# Designing a minibinder against a head decoration protein

A protein surface that mixes nonpolar and acidic groups poses a double problem. Nonpolar side chains need a close-fitting cover, while carboxylates and exposed backbone need polar partners to replace any water they lose. Our target, a head decoration protein, presents such a mixture on its strands and loops, and the binder is a helical minibinder of 85 residues. All structures and binding changes here are a model's predictions, not experimental observations.

Target sequence: MIFSKTSVSGTVEILAADEFTAIPILVDETSAVKAGTPMTSAGKKIAATSFATAAGMLLYDVDPTVNPNGALLVQGVVDKKKAQAHSGVTLDTTFAVPGIILRDNIGVNE

Starting binder sequence: SALAALNFMAFEFLIRRGKQYVRENPNDPRSLDDIVDMLMEEFRRLYREGGGTVSEEDLEKVLENLRQPRKFIVAQIREVRRRHQ

Folding the sequences together gives this model.
């Protein structure tokens, strides 16, 4: 068994592949929003019961009390486990942004 | 706003150019933080050469505010460098 010599903790990357498309967004919340949080195009967080209204997913952490400028992921492959673990949001099948693929099991064999 | 657009331009530049840089320079021993700092200076230069009109004070503020995405930017570049080693 070989361990990688690089063990990185604290990464905020939620993507499973390096290709992505994002658009600018102003986060319209009163406190920090974590990467992986589904959001409307107006910069509002989406509760689990309303995922169908998502325009995308926040790409990096934004504290709007410091700087509300963020990036909304609209196209790309998301590591579902990383995004859920980082954001604290449980994504279900009602989250269906057409450009976003949620990869559930990386490295899973038949 | 002009500052929001500039923030996003700098964010996209750092990721795109950072990924390109490490692909083209796989043996560069510099840390990714040093590479990002170099690219922030490249962004400043290109912005002015391209006729950018935002004040120096506001440009500095935008570049300082990239600290929020900085970990994401570095992680994106690190993944590309890891794959090309």
């Amino acid at each position: 068994m070989i361990f990688s010599k690089t063990s990185v903790s604290g990464t905020v990357e939620i993507l499973a592949a390096d290709e992505f498309t994002a658009i600018p967004i102003l986060v319209d919340e009163t406190s920090a929003v974590k990467a992986g949080t589904p959001m409307t195009s107006a910069g509002k967080k989406i509760a689990a019961t309303s995922f169908a209204t998502a325009a995308g997913m926040l790409l990096y952490d934004v504290d709007p009390t410091v700087n509300p400028n963020g990036a909304l992921l609209v196209q790309g492959v998301v590591d579902k486990k990383k995004a859920q673990a980082h954001s604290g949001v449980t994504l279900d099948t009602t989250f269906a942004v057409p450009g976003i693929i949620l990869r559930d099991n990386i490295g899973v064999n038949e | 706003s002009a500052l929001a657009a500039l923030n996003f331009m700098a964010f996209e530049f750092l990721i795109r150019r950072g990924k390109q840089y490490v692909r083209e320079n796989p043996n560069d021993p510099r840390s990714l933080d040093d590479i990002v700092d170099m690219l922030m200076e490249e962004f400043r230069r290109l912005y002015r050469e391209g006729g950018g009109t935002v004040s120096e004070e506001d440009l500095e503020k935008v570049l300082e505010n990239l600290r929020q995405p900085r970990k994401f930017i570095v992680a994106q570049i690190r993944e590309v460098r890891r794959r090309h080693q």

The binder engages through helices 1 and 3. Its Phe8 lies against the target strand at Ala22, Ile23 and Pro24, while its Phe11, Pro69 and Phe72 gather around target Tyr60. Binder Gln68 hydrogen-bonds to the target backbone at Asp63 and Asn67, and binder Gln76 and Arg83 meet target Glu13 and Asp18, respectively.

Each candidate is compared with the parent sequence, meaning the best design so far. Substitutions always refer to the binder.

## Methionine in place of Phe11

With methionine in place of Phe11 on helix 1, predicted affinity decreases. Phenylalanine packs against target Leu59, Tyr60 and Ala71, whereas methionine keeps only Tyr60. A slender, flexible chain probably covers this nonpolar patch less well than a flat ring. The parent sequence stands.

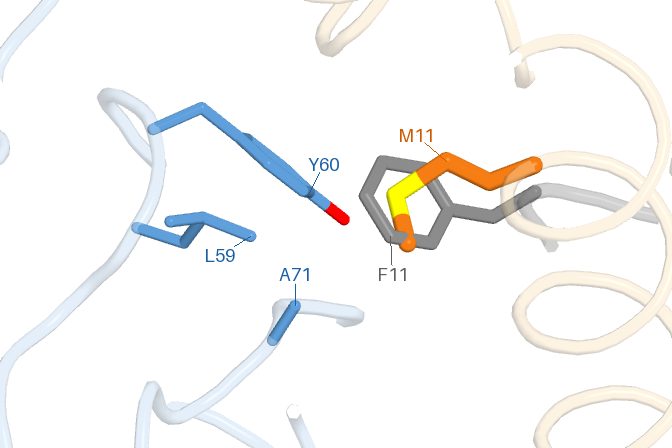
Methionine in place of Phe11 near target Leu59, Tyr60 and Ala71, with the old side chain gray, the new one orange and target residues blue. In every panel, a dashed line is a polar contact in that particular model; only those that persist from model to model count as bonds in the text.

## Methionine in place of Ala4

Methionine in place of Ala4, near the start of helix 1, is predicted to strengthen binding. Alanine merely grazes target Asn69, but methionine reaches Pro24, Ile25 and Leu26 on a target strand. The gain plausibly comes from burying nonpolar surface that a methyl group cannot reach. Met4 enters the parent sequence.

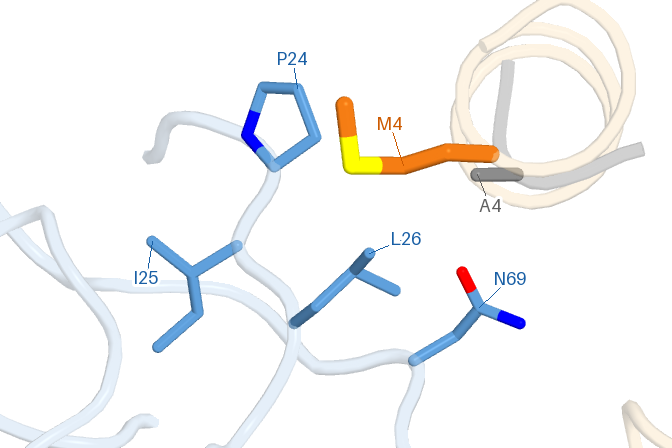
Methionine in place of Ala4, with target Pro24, Ile25, Leu26 and Asn69.

## Proline in place of Lys71, lysine in place of Glu79

The candidate with proline in place of Lys71 and lysine in place of Glu79, both on helix 3, ranks higher. At position 71, packing moves from target Val12 to target Thr11. Glu79 has no lasting contact, whereas Lys79 lies against target Glu13 and forms a salt bridge with it. A positive charge should suit this acidic loop, although the paired change prevents us from assigning credit. Both substitutions are carried forward.

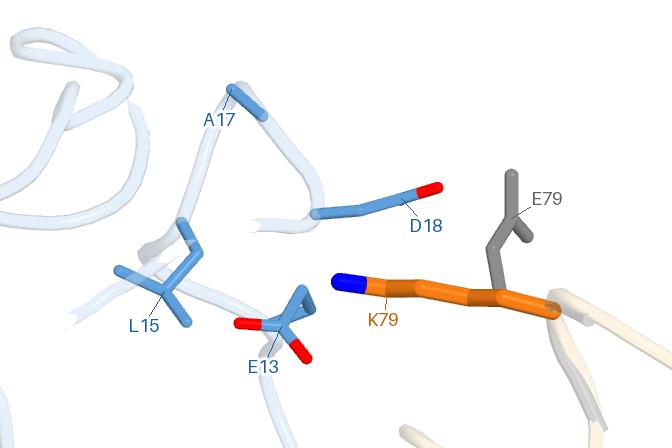
Lysine in place of Glu79, with the old binder overlaid on the new pose beside target Glu13, Leu15, Ala17 and Asp18.

## Methionine in place of Phe11, glutamate in place of Gln68

Predicted affinity falls with methionine in place of Phe11 and glutamate in place of Gln68. Met11 again loses target Ala71. On helix 3, Glu68 keeps the hydrogen bond to the target's Asp63 backbone and still bonds to Asn67, but gives up packing on Val62. Since Met11 is already unfavorable alone, the effect of glutamate remains uncertain. Neither is kept.

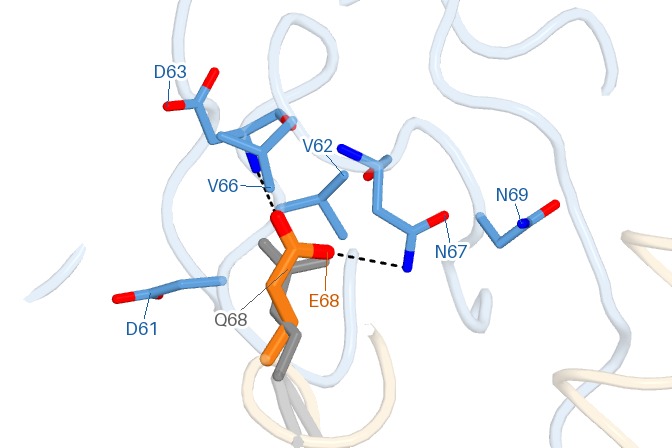
Glutamate in place of Gln68, with the target loop that includes Val62, Asp63 and Asn67.

## Glutamate in place of Gln76 and of Lys79

Putting glutamate in place of both Gln76 and Lys79 is predicted to weaken binding. The glutamine's hydrogen bond to target Glu13 gives way to a close approach of like charges. Glu79 loses the salt bridge to Glu13 and only brushes target Asp18, and binder Phe8 also loses target Ala71. Repulsion and lost pairing are likely causes, and the parent sequence is unchanged.

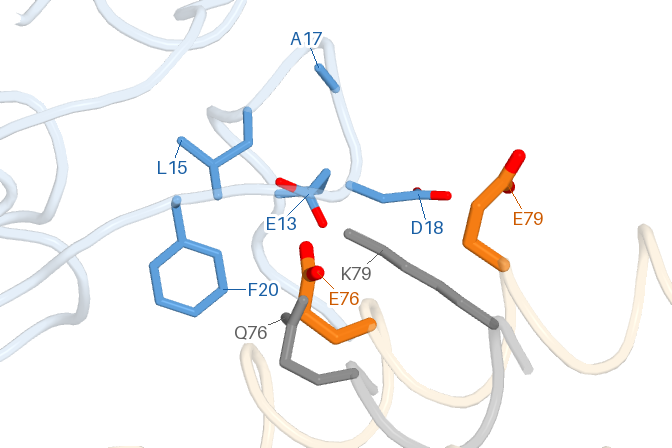
Glutamate in place of Gln76 and Lys79, near target Glu13, Asp18 and Phe20.

## Leucine in place of Phe11, alanine in place of Lys79

With leucine in place of Phe11 and alanine in place of Lys79, predicted affinity falls sharply. Leucine holds target Tyr60 but loses Ala71, while alanine can neither pack against target Glu13 nor pair with its charge. Nonpolar and ionic contacts disappear together, so their costs cannot be separated. Both substitutions are dropped.

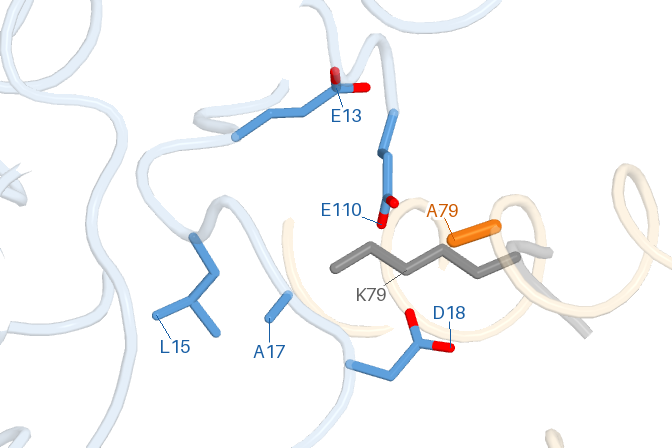
Alanine in place of Lys79, near target Glu13, Leu15, Ala17 and Asp18.

## Methionine in place of Phe8, histidine in place of Ala75

Methionine in place of Phe8, together with histidine in place of Ala75, ranks lower. Met8 retains target Ile23, Pro24 and Ala71 but loses Ala22. On helix 3, His75 packs against and hydrogen-bonds to target Glu13, which alanine hardly reaches. Binder Lys79 gains a salt bridge to target Asp18, while binder Pro71 leaves target Thr11. The lost packing may outweigh the new polar contacts. The parent sequence stays.

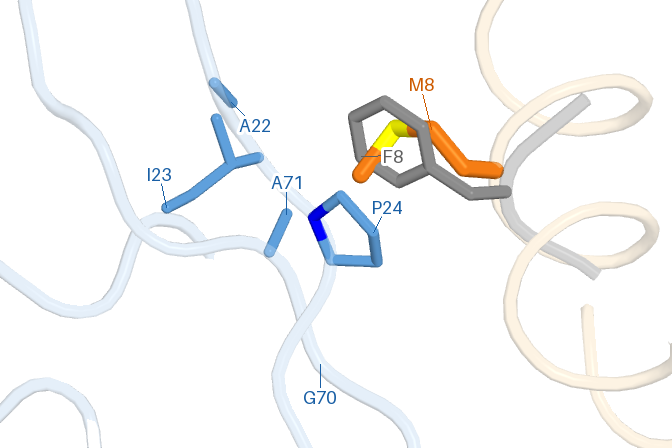
Methionine in place of Phe8, with target Ala22, Ile23, Pro24 and Ala71.

## Aspartate in place of Lys19

Predicted affinity decreases with aspartate in place of Lys19 on helix 1. Lysine only skims target Asp18 in the parent sequence, and aspartate makes no stable contact. Elsewhere, binder Gln76 loses its hydrogen bond to target Glu13, although binder Phe11 gains target Leu59 and binder Lys79 pairs with Asp18. Charge acts over a distance, so a carboxylate near this acidic loop may be costly without touching it. Lys19 is retained.

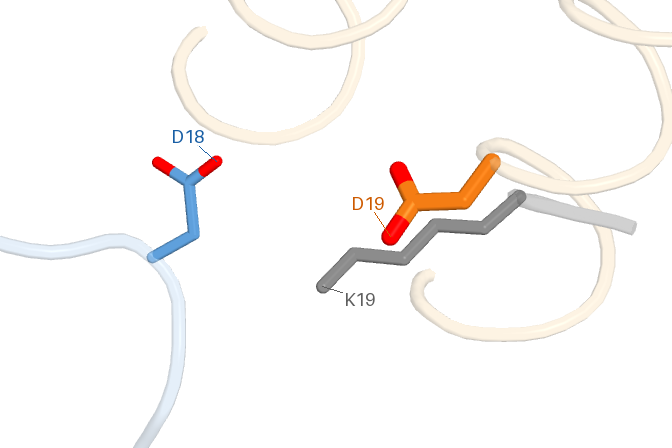
Aspartate in place of Lys19, near target Asp18.

## Phenylalanine in place of Met4, tyrosine in place of Gln68

Phenylalanine in place of Met4 and tyrosine in place of Gln68 are together predicted to weaken binding greatly. Phe4 covers target Pro24, Ile25 and Leu26, whereas methionine touches only Leu26 in this parent's model. Tyr68 rests on target Val66 and Asn67, but loses Val62 and the hydrogen bonds to the Asp63 and Asn67 backbone. Binder Asn65 also loses its backbone hydrogen bond to target Asn67. Added packing, including binder Gln76 on target Phe20, apparently cannot replace this polar network. Neither change is adopted.

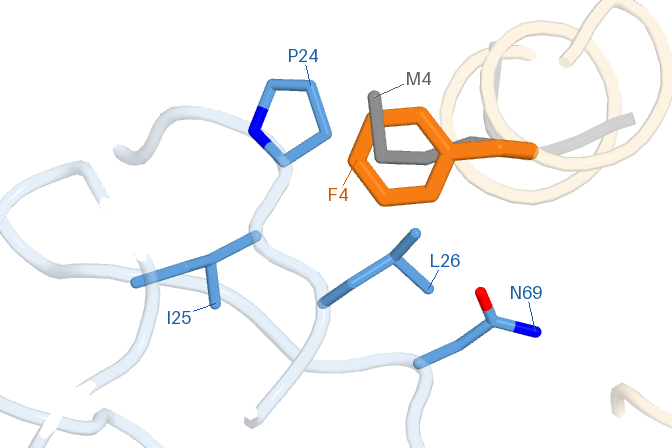
Phenylalanine in place of Met4, with target Pro24, Ile25, Leu26 and Asn69.

## Proline in place of Phe11, isoleucine in place of Pro69

The candidate with proline in place of Phe11 and isoleucine in place of Pro69 ranks far lower. Pro11 scarcely reaches target Tyr60, loses Ala71 and may distort helix 1. Ile69 still packs on Tyr60, but the whole binder shifts. Its Gln68 loses target Val62 and the Asp63 backbone, and its Asn65 loses the bond to target Asn67. New contacts from binder Asn7 to Asn67 and binder Lys79 to target Asp18 do not appear to compensate. The parent sequence stands.

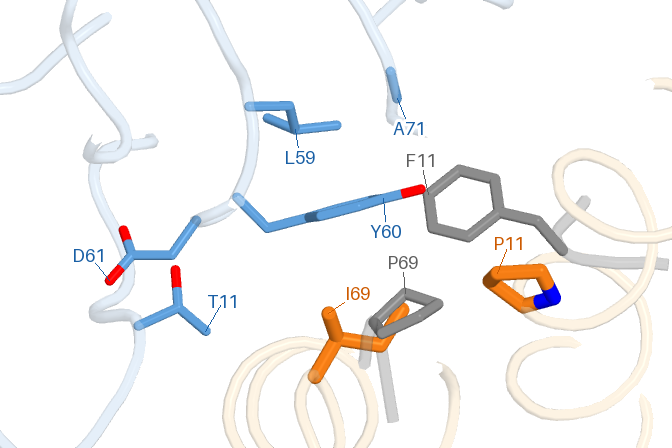
Proline in place of Phe11 and isoleucine in place of Pro69, near target Leu59, Tyr60, Asp61 and Ala71.

## Leucine in place of Pro69

Leucine in place of Pro69 on helix 3 makes predicted affinity fall steeply. Both residues pack on target Tyr60, and binder Lys79 even gains packing on target Asp18. However, binder Asn65 and Gln68 lose the same contacts as in the previous candidate. Proline's compact ring and constrained backbone may position these neighbors against the target loop. Pro69 stays.

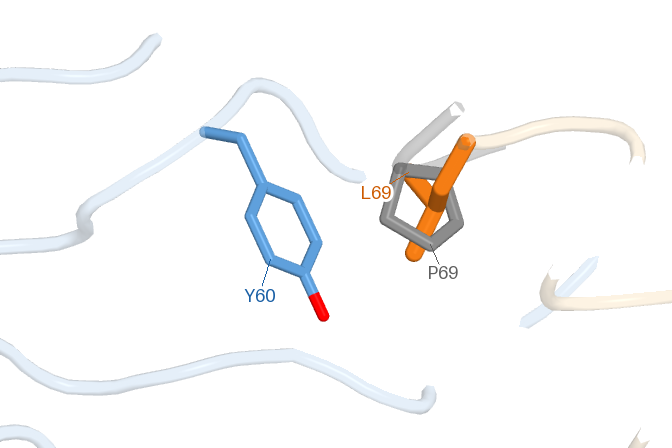
Leucine in place of Pro69, beside target Tyr60.

## Isoleucine in place of Met4, valine in place of Phe8

With isoleucine in place of Met4 and valine in place of Phe8, predicted affinity decreases greatly. Ile4 loses target Leu26 and only grazes Asn69, while the valine keeps just target Pro24. The pose shifts, bringing binder Pro71 against the target's own Val8. These shorter, beta-branched side chains probably lack the reach to hold helix 1 against the strand. Both are discarded.

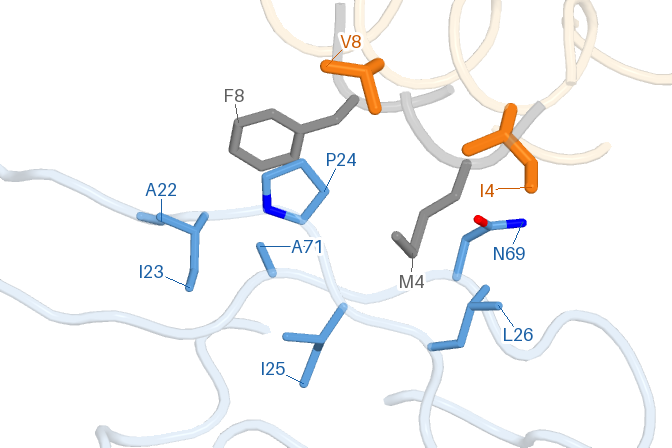
Isoleucine in place of Met4 and valine in place of Phe8, along target Ala22 to Leu26.

## Tryptophan in place of Phe11

Tryptophan in place of Phe11 ranks lower. The larger ring keeps target Tyr60 and Ala71 and adds Phe20 and Leu59, so the contacts do not explain the result. Touching more of the target need not mean fitting it better. Phe11 remains.

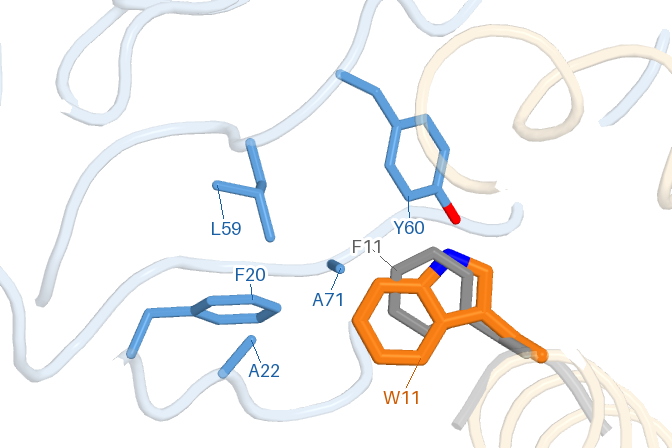
Tryptophan in place of Phe11, among target Phe20, Leu59, Tyr60 and Ala71.

## Tyrosine in place of Phe11, alanine in place of Pro69

Predicted affinity falls a long way with tyrosine in place of Phe11 and alanine in place of Pro69. Tyr11 preserves packing on target Tyr60 and Ala71, and Ala69 still touches Tyr60, so the contacts offer no explanation. Losing proline's constraint would fit the other results at position 69, but the added hydroxyl could also contribute. Neither is carried forward.

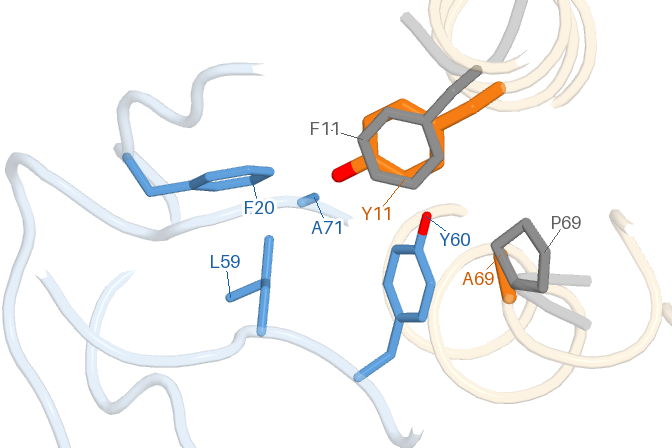
Tyrosine in place of Phe11 and alanine in place of Pro69, near target Phe20, Leu59, Tyr60 and Ala71.

## Leucine in place of Phe8, lysine in place of Phe72

Combining leucine in place of Phe8 with lysine in place of Phe72 is predicted to weaken binding severely. The model finds no reliable arrangement for this complex, so new contacts cannot be assigned. In the parent sequence, Phe8 covers the target strand, and Phe72 on helix 3 sits among target Leu15, Phe20, Leu59 and Tyr60. A charge is plausibly unwelcome in that nonpolar cluster, though both helices lose a ring at once. Both phenylalanines are retained.

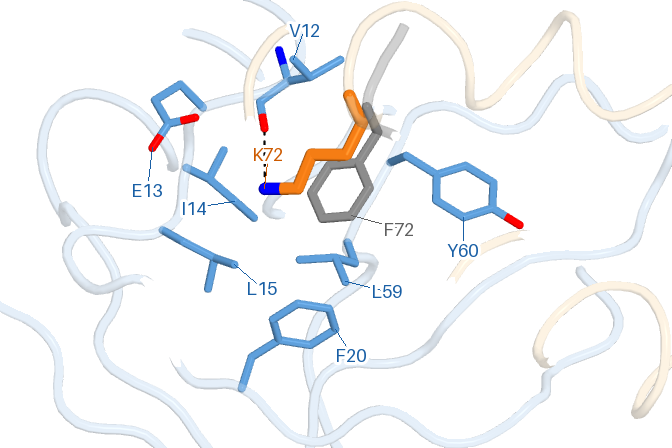
Lysine in place of Phe72, with target Leu15, Phe20, Leu59 and Tyr60.

## Glutamine in place of Lys61, arginine in place of Ala75

Predicted affinity rises with glutamine in place of Lys61 and arginine in place of Ala75, both on helix 3. Neither residue at position 61 keeps contact with the target. Where alanine just brushes target Glu13, arginine forms a salt bridge with it, packs along it and Thr11, and hydrogen-bonds to the target backbone at Thr11 and Val12. A guanidinium group can serve a carboxylate and backbone carbonyls together, making arginine the likelier contributor, although it is not tested alone. Both join the parent sequence.

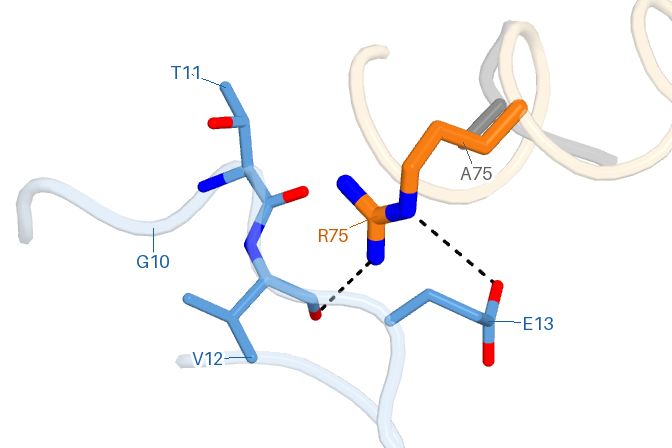
Arginine in place of Ala75, with target Gly10, Thr11, Val12 and Glu13.

## Tyrosine in place of Phe11, isoleucine in place of Arg75

Tyrosine in place of Phe11 with isoleucine in place of Arg75 ranks lower. Tyrosine again keeps target Tyr60 and Ala71. Isoleucine packs on target Glu13 but supplies neither the salt bridge nor the backbone hydrogen bonds. Binder Phe8 also loses target Ala22, while binder Gln76 gains target Phe20. The missing polar bonds are a reasonable explanation, though tyrosine may share the cost. The parent sequence is kept.

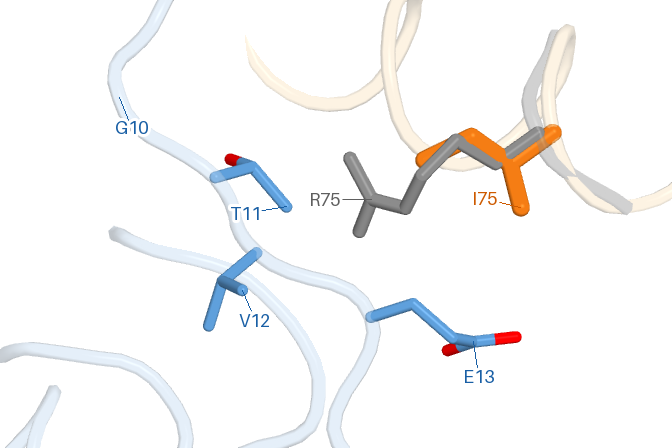
Isoleucine in place of Arg75, with target Gly10, Thr11, Val12 and Glu13.

## The resulting design and what this target wants

The best design carries Met4, Gln61, Pro71, Arg75 and Lys79. It ranks far higher than the starting binder, and its interface is predicted with confidence.

Best binder sequence: SALMALNFMAFEFLIRRGKQYVRENPNDPRSLDDIVDMLMEEFRRLYREGGGTVSEEDLEQVLENLRQPRPFIVRQIRKVRRRHQ

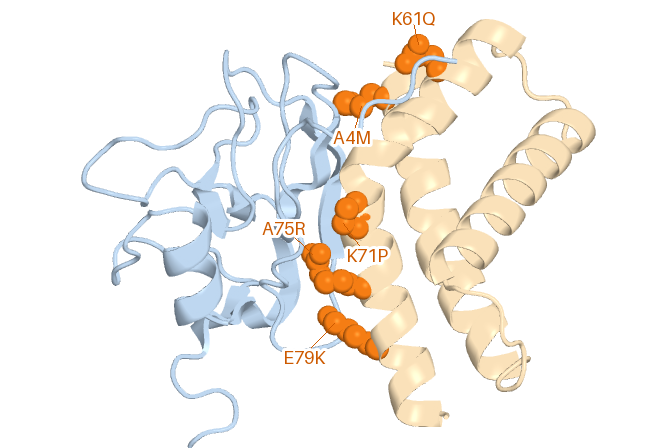
The whole final complex, with the target pale blue, the binder pale orange and side chains that differ from the start as orange spheres.

The predictions favor a nonpolar core built from binder Phe8 on the target's Ala22 to Pro24, with binder Phe11 and Phe72 around target Tyr60. A long nonpolar side chain such as methionine at binder position 4 extends this cover to target Leu26. Position 11 appears selective, since neither methionine nor tryptophan matches phenylalanine.

On one side of this core, the predictions favor binder Pro69 against target Tyr60, with binder Asn65 and Gln68 hydrogen-bonding to the target loop at Asp63 and Asn67. On the other, they favor positive charges and hydrogen-bond donors: binder Arg75, Gln76 and Lys79 meet target Glu13, and binder Arg83 meets target Asp18.

The changes to avoid, by these predictions, are acidic residues facing that acidic loop, smaller or charged replacements for the core phenylalanines, loss of Pro69, and added bulk at the expense of hydrogen bonds to the target backbone.